# Reshaping a minibinder for an Acidithiobacillus peptidase C39-like protein

The target is a peptidase C39-like domain-containing protein from Acidithiobacillus.

Target sequence: MHKYQGSLDGLCGPYAVVNAFHLLGCDDEVLEDIFKVACQSPVRSRWPDLLWEGTGLGDLQRMIRSVMKLPCIDTSDLKVVYPFLNNNYVNTKNYWEHFCGFTDNERFKCGILGLHSPGEHWIVFKREGRLIEFYDSSPKRPRIRKRIRSIDAAGRRRKPANWLVEPRETILFQSRS

Starting binder: SVERRLEEVKEALRQVFRARGASEEELEVVWEVLKSLYSDEEIIELLWDRLMSVPPGREYLERVNRER

Computed backbone of the complex, before any changes:
């Protein structure tokens, strides 16, 4: 039971931003700058509580905007999309159908999902055919691959052990060209 | 005294970071952010109770109090 001891689940948002930009091609030397900027981006009143309680979608939006302004990062061809902010889905199947429409696009690079089960967590992903490959912020964790249909969305888990994503907490990074 | 209590707070935070496997570099970046947002006295005030709510932080801070 080592996951409880000193877990900073509250930093999973900043780490997700760092991991997303790593997948977008930022070198290791820039990632520390990205983490610093991400941590500085939430409004002041979110500190220090975000260390324990975590970051919301609004915080991540600020983080991403601030990171994209860094002069050491070329983001001229980068577009960030929040496709489900208006609840434009009706169930798990419909969410994944729309999700695949957005992520089967050759312009799609990677994204961030908000998990609500097995715990509140921000996690980075790429598409690999019918699989989603997840990149967890925890150090030295294996890449996790799941079939899209094994993950629940919008409301209820079909099985207690299933991951549950929050559709509104879907962040996609795409090329403009 | 403020200096001493600030160092105790930072060390407690380090214990929390270490328990999750975070690096010293990650700690220093977060610490720099806190120092940019708050005075030393504010950091102590804001973090003490939060660190006491997390086992690695509580264990360190309670030990420091007993040794006083």
């Amino acid at each position: 039971m080592h996951k409880y001891q000193g877990s900073l689940d509250g930093l999973c948002g900043p780490y997700a931003v760092v991991n997303a930009f790593h997948l977008l091609g930022c070198d290791d030397e820039v990632l520390e700058d990205i983490f610093k900027v991400a941590c500085q981006s939430p409004v002041r009143s979110r500190w220090p509580d975000l260390l324990w309680e975590g970051t919301g979608l609004g915080d991540l939006q600020r983080m991403i905007r601030s990171v994209m302004k860094l002069p050491c990062i070329d983001t001229s061809d980068l577009k960030v999309v929040y496709p489900f902010l208006n609840n434009n889905y009706v169930n798990t199947k419909n969410y994944w159908e729309h999700f695949c429409g957005f992520t089967d696009n050759e312009r799609f690079k990677c994204g961030i999902l908000g998990l609500h089960s097995p715990g509140e967590h921000w996690i980075v992903f790429k598409r690999e055919g019918r699989l989603i490959e997840f990149y967890d912020s925890s150090p030295k964790r294996p890449r996790i691959r799941k079939r899209i249909r094994s993950i629940d969305a919008a409301g209820r888990r079909r099985k207690p052990a299933n991951w549950l994503v929050e559709p509104r907490e879907t962040i996609l990074f795409q090329s403009r060209s | 005294s403020v200096e001493r209590r600030l160092e105790e707070v930072k060390e407690a935070l380090r214990q929390v970071f270490r328990a999750r496997g975070a690096s010293e570099e990650e700690l220093e970046v977060v610490w720099e952010v806190l120092k940019s947002l708050y005075s030393d006295e504010e950091i102590i005030e804001l973090l003490w109770d939060r660190l006491m709510s997390v086992p690695p932080g509580r264990e360190y801070l309670e030990r420091v109090n007993r040794e006083r």

Every structure and every change in binding described here is computed, not measured.

## Helices 2 and 3 and the target's Trp47 and Pro48

Leu34Met, in the binder's second helix, is probably a wash for binding. Methionine rests against the target's Trp47 just as leucine does, so one flexible, oily side chain seems able to stand in for the other. The starting design remains the template, the best design so far, on which each mutant is built.

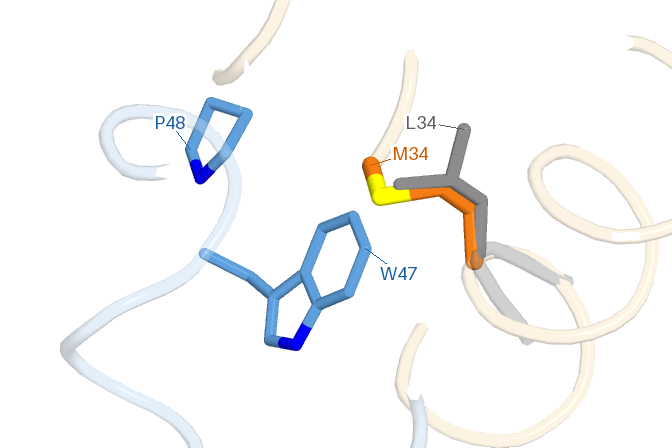
Leu34Met beside the target's Trp47 and Pro48, with the old side chain in gray, the new one in orange and target residues in blue. Only one of the repeated predictions is pictured each time, with dashes for its possible hydrogen bonds; the text follows the consensus of the predictions, so the two can differ.

With Leu47Phe, in helix 3, predicted binding stays put. The ring keeps leucine's contact with the target's Pro48 and also reaches the target's Leu51, but the added contact brings no clear benefit. Leucine stays.

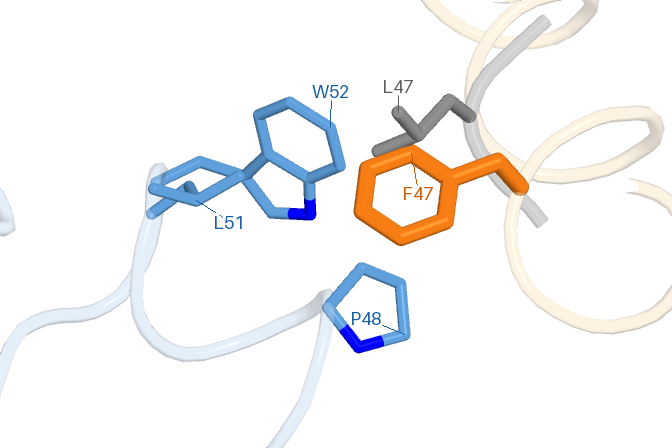
Leu47Phe with the target's Pro48, Leu51 and Trp52.

## Position 26 and the target's Tyr15

Carrying Glu26Arg, the binder is predicted to bind about as well as the template. Glutamate, in helix 2, lies against the target's Tyr15 and hydrogen-bonds to it. Arginine trades that bond for contact with the target's Phe35 and a salt bridge to the target's Glu32, while binder Phe17 loses touch with target Leu8. Gains and losses may cancel, and the template is unchanged.

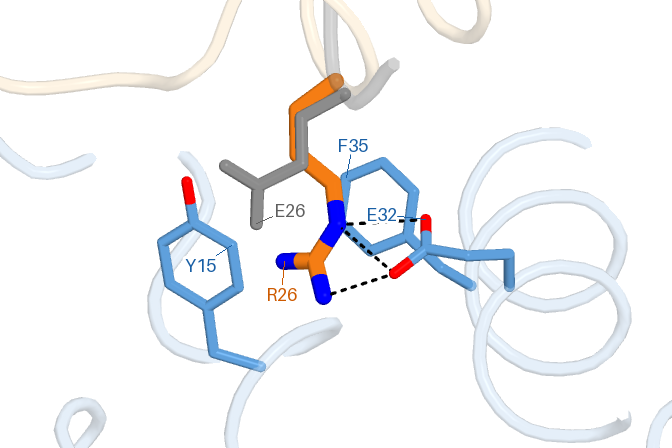
Glu26Arg with the target's Tyr15, Glu32 and Phe35.

The Glu26His mutant is predicted to be affinity-enhancing. Histidine reaches the target's Phe35, as arginine does, while keeping both the packing and the hydrogen bond with Tyr15. A polar ring plausibly suits these aromatic neighbors because it offers a flat face and a bonding partner together. This mutant becomes the template.

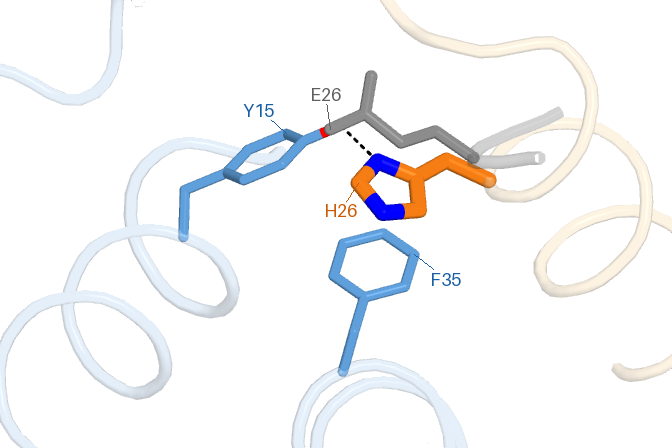
Glu26His with the target's Tyr15 and Phe35.

## The hydrophobic face of the three helices

With Leu51Arg, the binder's modelled interaction is far weaker than the template's. This helix 3 leucine only grazes the target's Trp52, yet the mutant yields no reliable bound structure. So light a contact does not explain so large an effect. Leucine is kept.

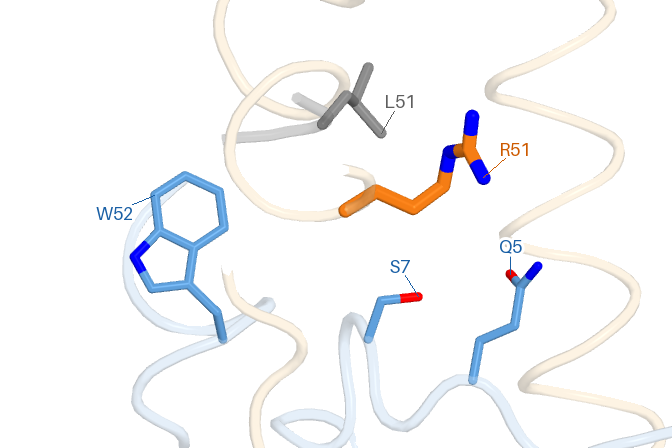
Leu51Arg with the target's Gln5, Ser7 and Trp52.

Phe17Trp, in helix 1, is a probable impairment. Phenylalanine sits against the target's Leu11, and tryptophan touches Leu8 as well. However, binder Val30 loses the target's Leu51, which suggests that the larger ring disturbs the packing nearby. The substitution is dropped.

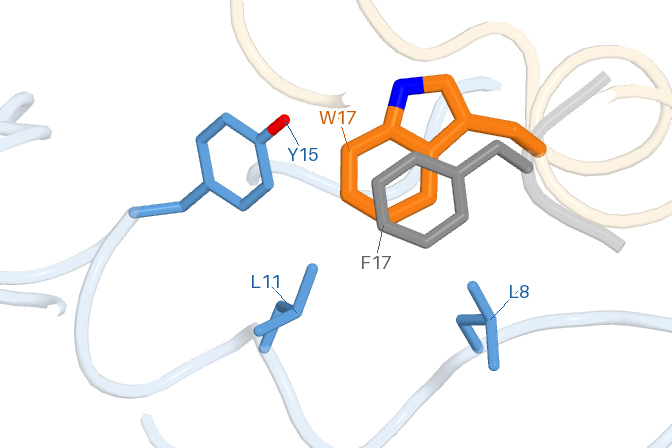
Phe17Trp with the target's Leu8, Leu11 and Tyr15.

Predicted binding goes down sharply with Leu34Trp. Where leucine nestles against the target's Trp47, tryptophan leaves the binder without a credible docked position. Since methionine is tolerated here, the likely trouble is a rigid double ring too bulky for the space. The template stands.

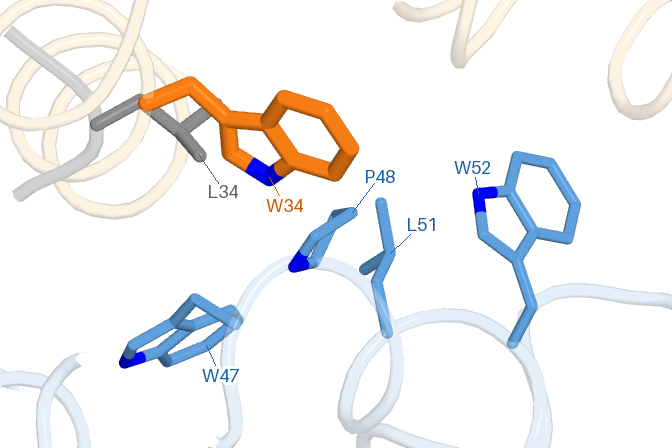
Leu34Trp with the target's Trp47, Pro48, Leu51 and Trp52.

Carrying Val33Asn, the binder is impaired in predicted binding. This helix 2 valine touches the target's Cys39 and Trp47, and asparagine keeps only Trp47. A polar amide is probably a poor match for this nonpolar spot, and a new salt bridge from binder Arg20 to target Asp9 does not make up the loss. Valine stays.

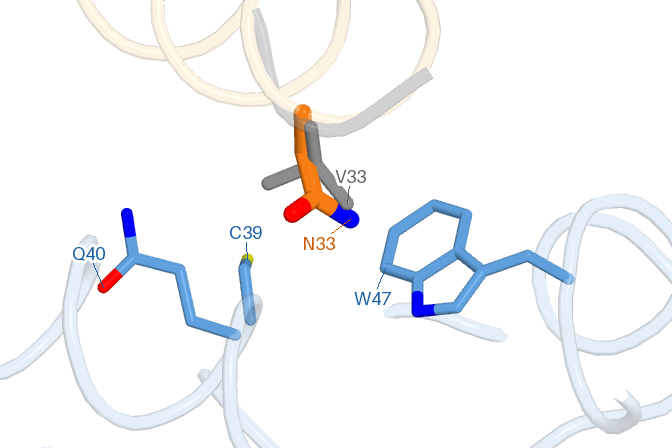
Val33Asn with the target's Cys39, Gln40 and Trp47.

The triple mutant Arg20Met, Glu42Asp and Leu51Tyr is predicted to be affinity-lowering. In helix 1, Met20 keeps arginine's contact with the target's Leu8. In helix 3, the shorter Asp42 gives up a faint contact with the target's Arg44, while Tyr51 leans more fully on Trp52. The binder also shifts, parting its Val30 from target Leu51 and its Tyr38 side-chain packing from Arg44. No single substitution can be blamed, and none is kept.

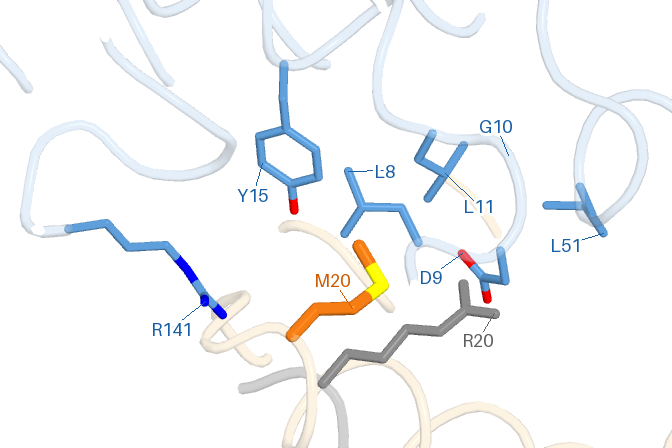
Arg20Met with nearby target residues, including Leu8, Asp9, Leu11 and Tyr15.

## The first loop and helix 2

With Ala22Leu, the binder forms a modelled interaction stronger than the template's. Alanine, in the loop between helices 1 and 2, hardly reaches the target's Tyr15, whereas leucine settles against it. Covering more of that ring probably helps, as may the loss of a like-charge encounter between binder Glu25 and target Glu32. Leu22 joins His26 in the template.

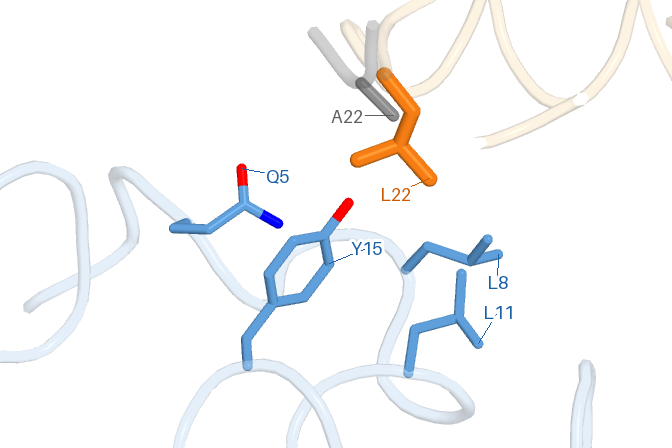
Ala22Leu with the target's Gln5, Leu8, Leu11 and Tyr15.

Val29Gly is probably a severe impairment to binding. Valine fits against the target's Phe35, Lys36 and Cys39, and with glycine no dependable complex emerges. Glycine removes the side chain and also tends to destabilize helices, so either effect could be responsible. Valine is retained.

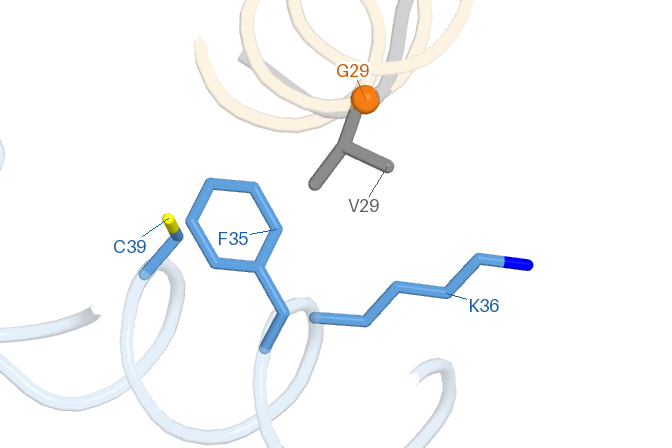
Val29Gly, laid onto the earlier design's pose, with the target's Phe35, Lys36 and Cys39.

When Leu34Met is made on the current template, predicted binding holds steady. Leucine here contacts the target's Pro48, and methionine touches both Pro48 and Trp47. The wider reach makes no clear difference, so leucine remains.

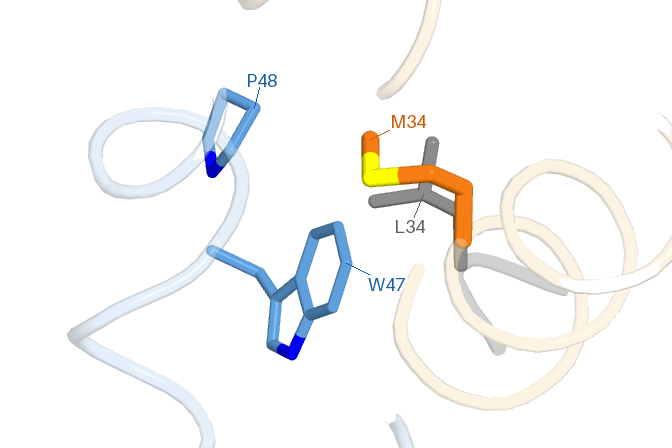
Leu34Met with the target's Trp47 and Pro48.

Carrying Val30Leu, the binder is greatly impaired in predicted binding. Valine sits among the target's Leu11, Trp47 and Leu51, and leucine loses Leu11. Other contacts go too: binder Val29 with target Cys39, binder Leu47 with Pro48, and binder Arg50's salt bridge with Asp49. One extra carbon in a snug site may be enough to unseat helices 2 and 3. The mutant is set aside.

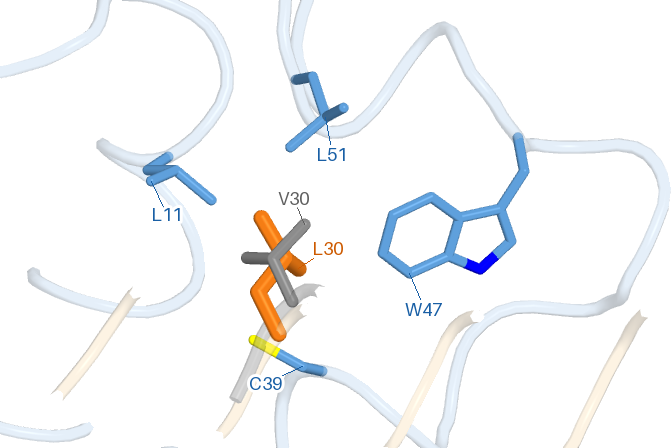
Val30Leu with the target's Leu11, Cys39, Trp47 and Leu51.

## The target's Leu8 loop and Arg44

The Arg20Gln mutant is predicted to enhance affinity. Arginine simply lies against the target's Leu8. Glutamine keeps that contact, adds Ser7 and hydrogen-bonds to the Leu8 backbone. Its shorter, neutral amide seems well placed to pair with the exposed backbone of this loop. Gln20 enters the template.

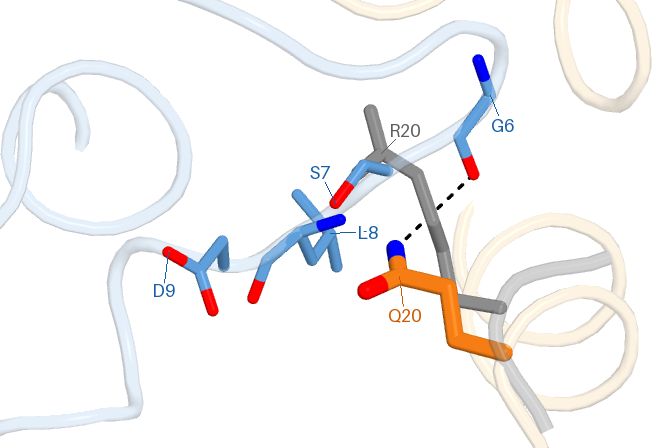
Arg20Gln with the target's Gly6, Ser7, Leu8 and Asp9.

With Val16Ala, Leu37Asn and Gly57Ala together, the binder's computed interaction is stronger than the template's. Ala16, in helix 1, mostly withdraws from the target's Leu8. Asn37, in helix 2, lets go of the target's Trp47 but keeps the packing and backbone hydrogen bond with Arg44. Position 57 makes no lasting target contact either way, though alanine may steady helix 4. Meanwhile, binder Leu47 and Val54 come to rest on the target's Trp52. The credit cannot be divided, and all three substitutions are carried forward.

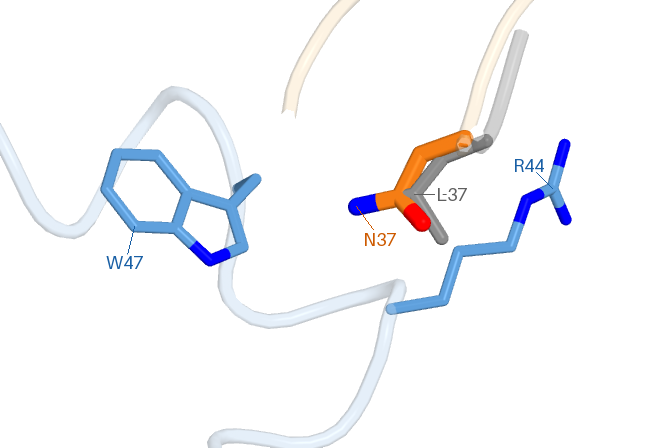
Leu37Asn with the target's Arg44 and Trp47.

## Around the target's Trp47 and Trp52

Leu34Val is a probable wash for binding. The shorter valine only brushes the target's Trp47 and Pro48, both of which leucine packs against, while binder Tyr38 picks up Pro48. Position 34 appears to tolerate a smaller side chain far better than a very bulky one. The template keeps leucine.

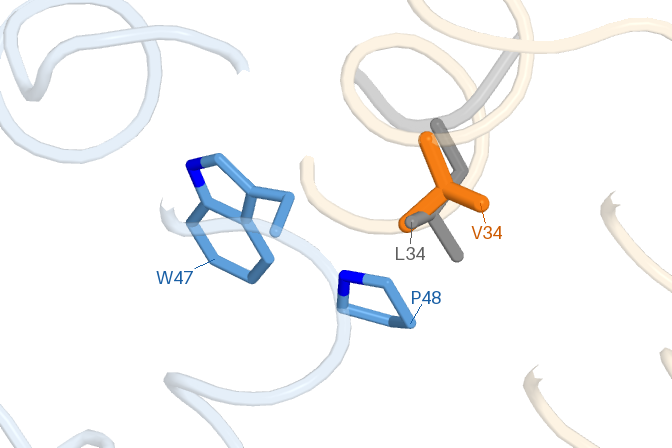
Leu34Val with the target's Trp47 and Pro48.

With Val33Phe, predicted binding falls steeply. Phenylalanine keeps valine's contacts with the target's Gln40 and Trp47 but, like asparagine, loses Cys39. Binder Val29 also parts from Cys39, Leu34 from Trp47, and Val54 from Trp52. The ring probably props the surfaces apart, so this site seems to need a side chain both small and nonpolar. Valine stays.

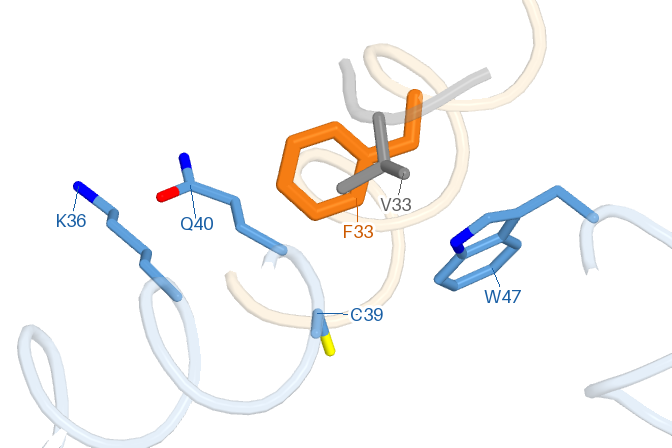
Val33Phe with the target's Lys36, Cys39, Gln40 and Trp47.

Carrying Leu47Phe on the current template, the binder is heavily impaired in predicted binding. The ring keeps leucine's contacts with the target's Pro48 and Trp52 and adds the target's Leu51. However, binder Val29 loses Cys39, Leu34 loses Pro48, and Arg50 loses its salt bridge to Glu53. The same substitution is neutral in the starting design, so the fit may have since tightened, leaving less room for a ring. It is not kept.

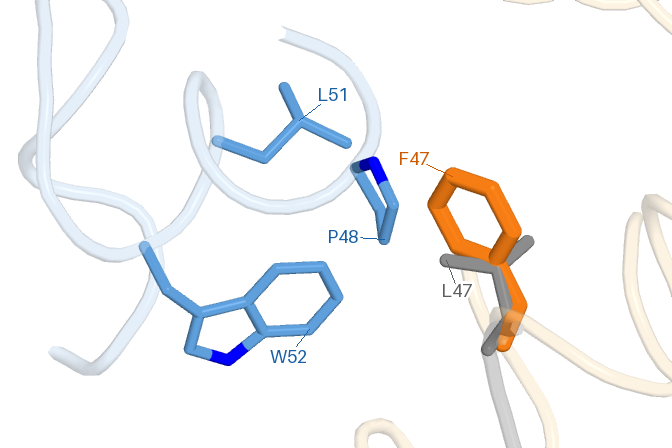
Leu47Phe with the target's Pro48, Leu51 and Trp52.

## What this target wants from a binder

The best design overall carries Val16Ala, Arg20Gln, Ala22Leu, Glu26His, Leu37Asn and Gly57Ala. It is predicted to bind far better than the starting design, with a confidently modelled interface.

Final binder: SVERRLEEVKEALRQAFRAQGLSEEHLEVVWEVLKSNYSDEEIIELLWDRLMSVPPAREYLERVNRER

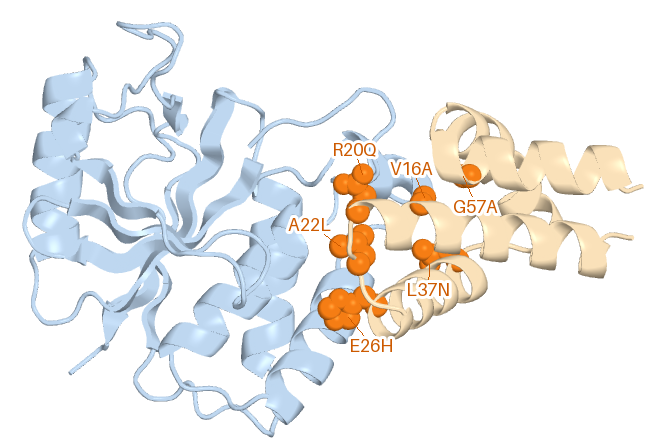
The final complex, with the target in pale blue, the binder in pale orange and side chains that differ from the start as orange spheres.

The predictions favor small, nonpolar side chains at the center. Binder Val29, Val30 and Val33 fit a target surface that includes Leu11, Phe35, Cys39, Trp47 and Leu51, and every replacement tried for them is unfavorable. Binder position 34 accepts leucine, methionine or valine.

The clearest predicted gains lie around that center. The target's Tyr15 suits a leucine at binder position 22 and a hydrogen-bonding ring at 26. Its Leu8 loop prefers glutamine to arginine at binder position 20, although the backbone hydrogen bond is not evident in the final model.

Across the interface, binder Asn37, Tyr38 and Glu42 hold the target's Arg44. Binder Leu46 and Leu47 cover Pro48, while Leu47, Leu51 and Val54 meet Trp52, and Arg50 pairs with the target's Asp49 and Glu53. Several of these are never varied, so their value is inferred from structure alone.

The predictions argue against extra bulk at binder positions 17, 30, 33 and 47, tryptophan at 34, glycine at 29, asparagine at 33 and arginine at 51. Against this target, a larger side chain that gains a contact of its own can cost its neighbors theirs.